# Shaping a minibinder for YbeY

How can a small protein grip a surface that mixes histidines, acidic loops, aromatic rings and a strand? Polar groups need new partners as water is displaced, while nonpolar ones need snug cover. This is the problem posed by our target, endoribonuclease YbeY from Synechococcus sp.

Target sequence: MNPLAAIELDLAYLGPDPLGEDRWVELLSSWLAQLQAELPSPLKADAYSLGLQFCDDAAIAELNGQWRQQPKPTDVLSFAAQEDAPEPLEGLPIELGDIVISIPTAERQAPEHGHSLQQELLFLASHGLLHLLGWDHPDEASLAAMLSRQDALVQGAAAH

Starting binder: RVIFRADGFELDLDRVDDIRVLDRDEPAPDGFRIVYRLVAIRLSEDTVRVYLVRETIYRRPDGREVVDPVIPVWRIDLERARRQ

All structures and binding effects here are computational estimates, not measurements.

Initially, binder D68 hydrogen-bonds to target H127, H131 and H137, binder F32 covers the region around target P138, and binder I71 pairs its backbone with target A80. Each step is compared with the working design, the best so far.

## Step 1: W74F

Predicted binding with W74F improves. In binder strand 6, tryptophan has no steady partner, whereas phenylalanine rests against target Q82. Neighbouring binder V73 gains backbone hydrogen bonds to target A80 and Q82, so in this setting the smaller ring may help the strand settle. The swap is kept.

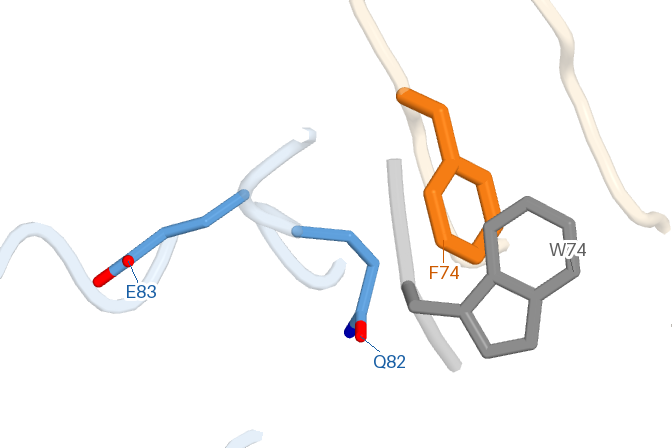
W74F near target Q82 and E83, with the old binder overlaid on the new pose (old side chain gray, new orange, target blue). These views use one predicted model apiece and draw its polar contacts as dashes; the text follows the consensus of the predictions, so the two can differ.

## Step 2: R37S+T56Y

Compared with the working design, the binder carrying R37S+T56Y loses predicted affinity. Beforehand, binder R37 in strand 4 hydrogen-bonds to target R68's backbone, and binder T56 in strand 5 touches target H137. Serine may be too short or tyrosine too bulky, but the variant cannot be placed reliably, leaving the cause open. Both swaps are dropped.

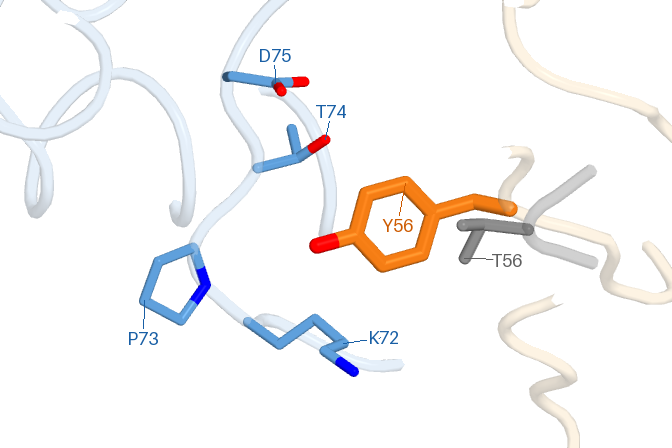
T56Y with target K72, P73, T74 and D75, the old binder overlaid on the new pose.

## Step 3: Y51M+F74D

Swapped into the working design, Y51M+F74D impairs modelled binding. Methionine in strand 5 preserves tyrosine's contact with target W67. Aspartate gives up the ring's contact with target Q82, and binder V73 loses its backbone bond there. Position 74 is therefore the likelier cause, though it is not isolated. Neither swap stays.

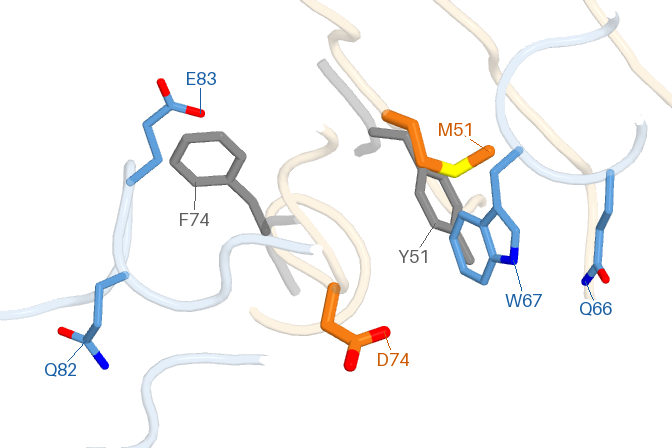
Y51M+F74D with target Q66, W67, Q82 and E83.

## Step 4: Y51A+D77K

For Y51A+D77K, the prediction is essentially unaltered binding. Even alanine touches target W67, suggesting that position 51 can do without a ring. In strand 6, binder D77 only grazes target D84, and lysine finds no lasting partner despite its complementary charge. The working design stands.

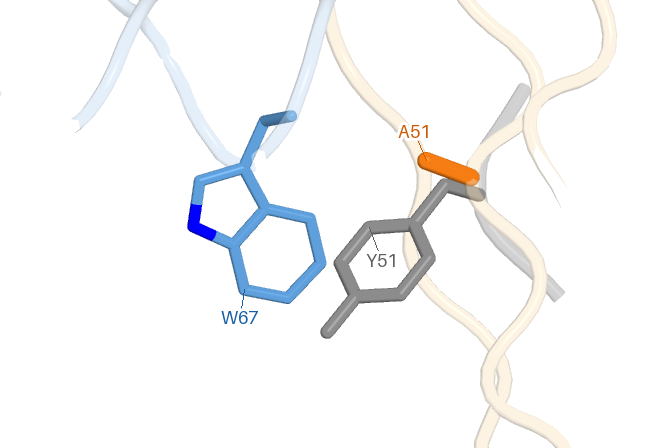
Y51A beside target W67.

## Step 5: D17G+P72F

The D17G+P72F variant is predicted to bind far more strongly than the working design. Binder loop position 17 has no steady target contact either way. In strand 6, proline touches target Q82, while phenylalanine also covers A80. A broader side chain and a backbone freed from proline's ring plausibly suit strand pairing, although glycine may contribute indirectly. Both swaps carry forward.

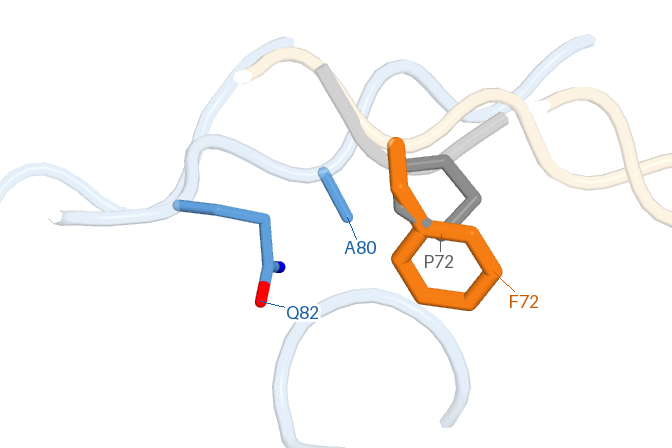
P72F beside target A80 and Q82.

## Step 6: V70L

Computed binding with V70L holds. Valine in strand 6 lies against target H131, and the longer leucine reaches target S78 too. Other contacts shift, with binder I71 leaving target W67, so gains and losses may cancel. Valine stays.

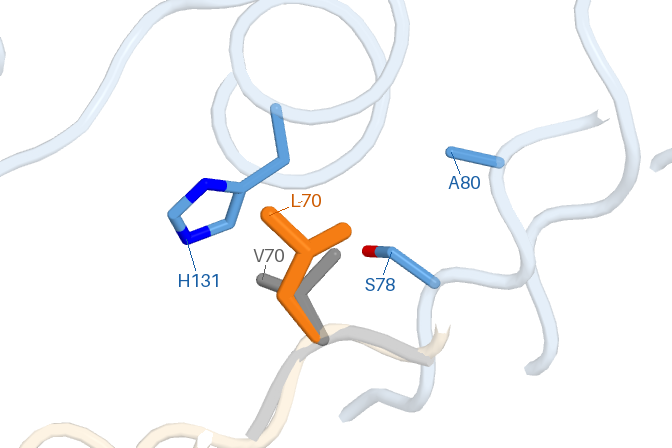
V70L with target S78, A80 and H131.

## Step 7: T56N+D68N

Relative to the working design, the binder carrying T56N+D68N shows a large loss of predicted affinity. Binder T56 normally touches target H137, and binder D68 in strand 6 hydrogen-bonds to the histidine cluster. Asparagine at 68 removes the charge and replaces an accepting oxygen with a donor, which could disrupt that network. With paired swaps and no trustworthy pose, this remains an inference. Both are discarded.

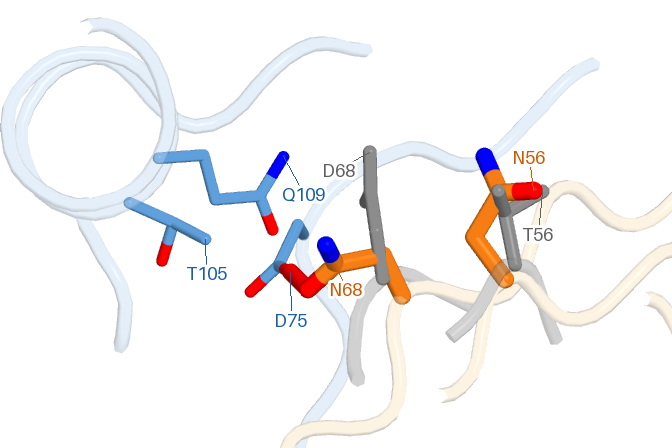
T56N+D68N with target D75, T105 and Q109, the old binder overlaid on the new pose.

## Step 8: R54F+F74W

Introducing R54F+F74W boosts modelled binding. In strand 5, arginine's salt bridge to target D136 gives way to a glancing phenylalanine contact. The restored tryptophan now meets target Q82, as phenylalanine does, so either ring can fit there. These contacts do not readily explain the gain, and neither swap earns sole credit. Both are kept.

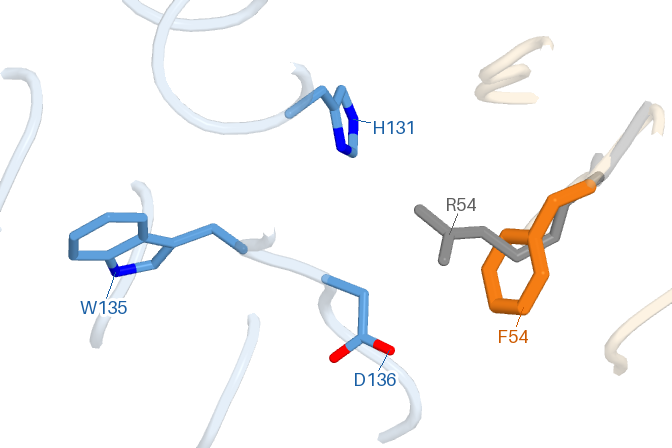
R54F with target H131, W135 and D136.

## Step 9: V73I

The prediction for V73I is much the same binding. Isoleucine in strand 6 retains valine's contact with target W67 and adds F79. The backbone bonds to target A80 and Q82 persist and may matter more than extra bulk. Valine remains.

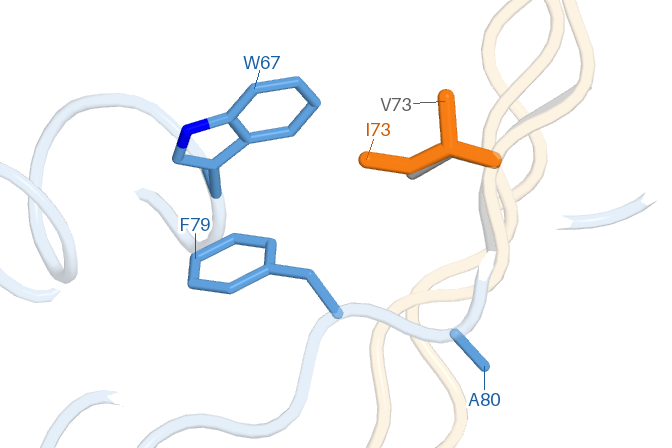
V73I with target W67, F79 and A80.

## Step 10: F32S

The F32S variant is expected to bind far more weakly than the working design. From strand 4, phenylalanine spans target H137, P138, D139, E140 and L143, while small, polar serine merely brushes P138. Losing that broad nonpolar cover probably explains the drop. Phenylalanine stays.

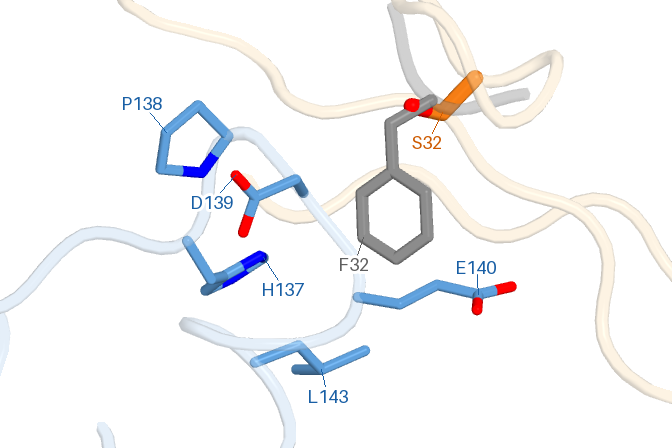
F32S with target H137 through E140 and L143.

## Step 11: D30R+R60L

Predicted binding with D30R+R60L worsens. Binder loop residue D30 sits near acidic target D139 and E140, and arginine turns that like-charge pairing into a salt bridge with E140. However, aspartate's hydrogen bond to the E140 backbone disappears, and binder F32 leaves target H137. Those losses may outweigh the better charge match. Binder position 60 in strand 5 has no steady target contact either way, but could act indirectly. Neither swap is kept.

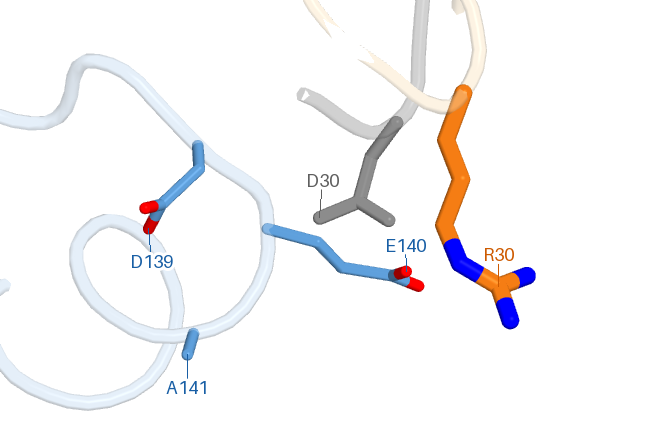
D30R beside target D139, E140 and A141.

## Step 12: I19E

Against the working design, the binder carrying I19E shows a slight gain in predicted affinity. Neither side chain at this strand 3 position steadily touches the target, so contacts offer no explanation. The swap carries forward.

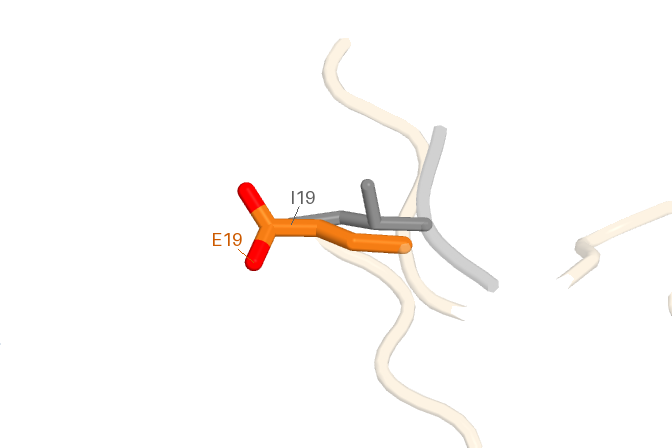
I19E, with no target residue near enough to draw.

## Step 13: V73Y

Placed in the working design, V73Y leaves computed binding about level. Tyrosine trades target W67 for F79, A80, A81 and E83 while preserving the backbone pairing. The wider footprint brings no evident benefit, and valine is retained.

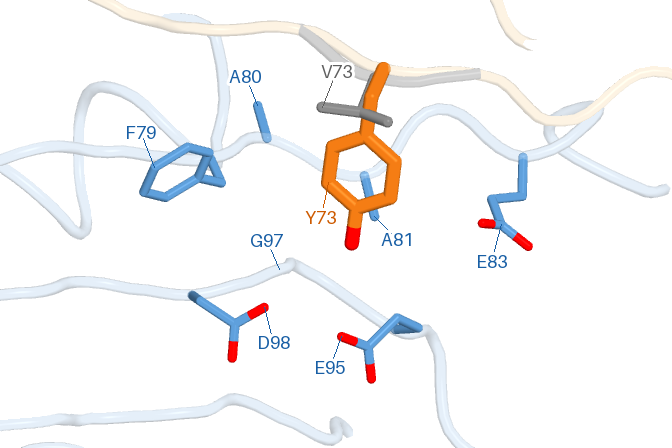
V73Y with target residues including F79, A80, A81 and E83.

## Step 14: F72L

For F72L, modelling gives roughly unchanged binding. Leucine keeps the contact with target Q82 but loses A80, suggesting that an aromatic ring is optional at this strand position. The working design keeps phenylalanine.

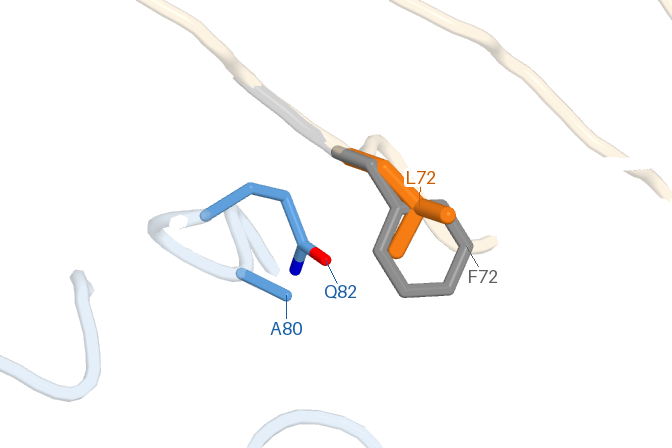
F72L beside target A80 and Q82.

## Step 15: V73H

The V73H variant is predicted to bind about as well as the working design. Histidine leans on target F79 and A81 instead of W67. Again the backbone bonds survive, which may explain this position's tolerance. The swap is not adopted.

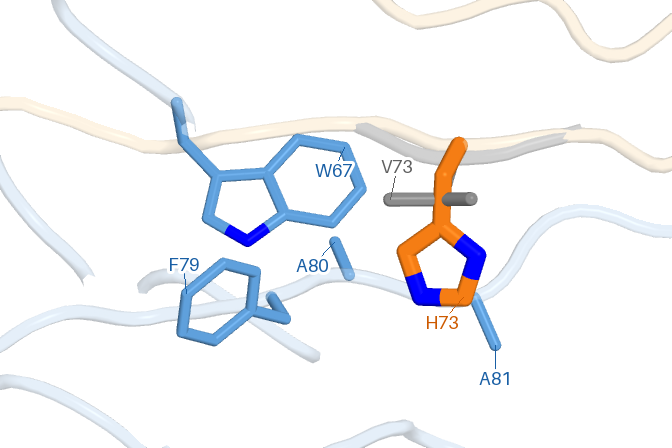
V73H with target W67, F79, A80 and A81.

## The resulting design

The best design overall carries D17G+I19E+R54F+P72F, with position 74 back at tryptophan. It is predicted to bind far better than the start, through a confidently modelled interface.

Final sequence: RVIFRADGFELDLDRVGDERVLDRDEPAPDGFRIVYRLVAIRLSEDTVRVYLVFETIYRRPDGREVVDPVIFVWRIDLERARRQ

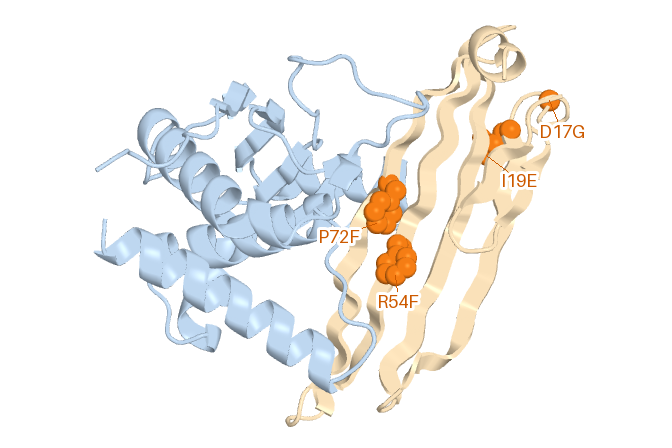
The whole final complex, with the target pale blue, the binder pale orange and side chains differing from the start as orange spheres.

## What this target wants

The predictions favor a broad nonpolar side chain at binder position 32, covering target H137 through E140 and L143. They also favor keeping binder D68 and T56 at the histidine cluster, although that evidence comes from paired swaps.

Binder positions 71 to 73 supply backbone pairing with target S78, A80 and Q82, while binder I71 lays its nonpolar side chain against target W67 and F79. Phenylalanine or leucine suits position 72, and phenylalanine or tryptophan suits 74. Position 73 accepts valine, isoleucine, tyrosine or histidine.

On these predictions, avoid F32S and T56N+D68N above all, followed by R37S+T56Y, Y51M+F74D and D30R+R60L. An added salt bridge or a wider footprint does not by itself ensure better modelled binding.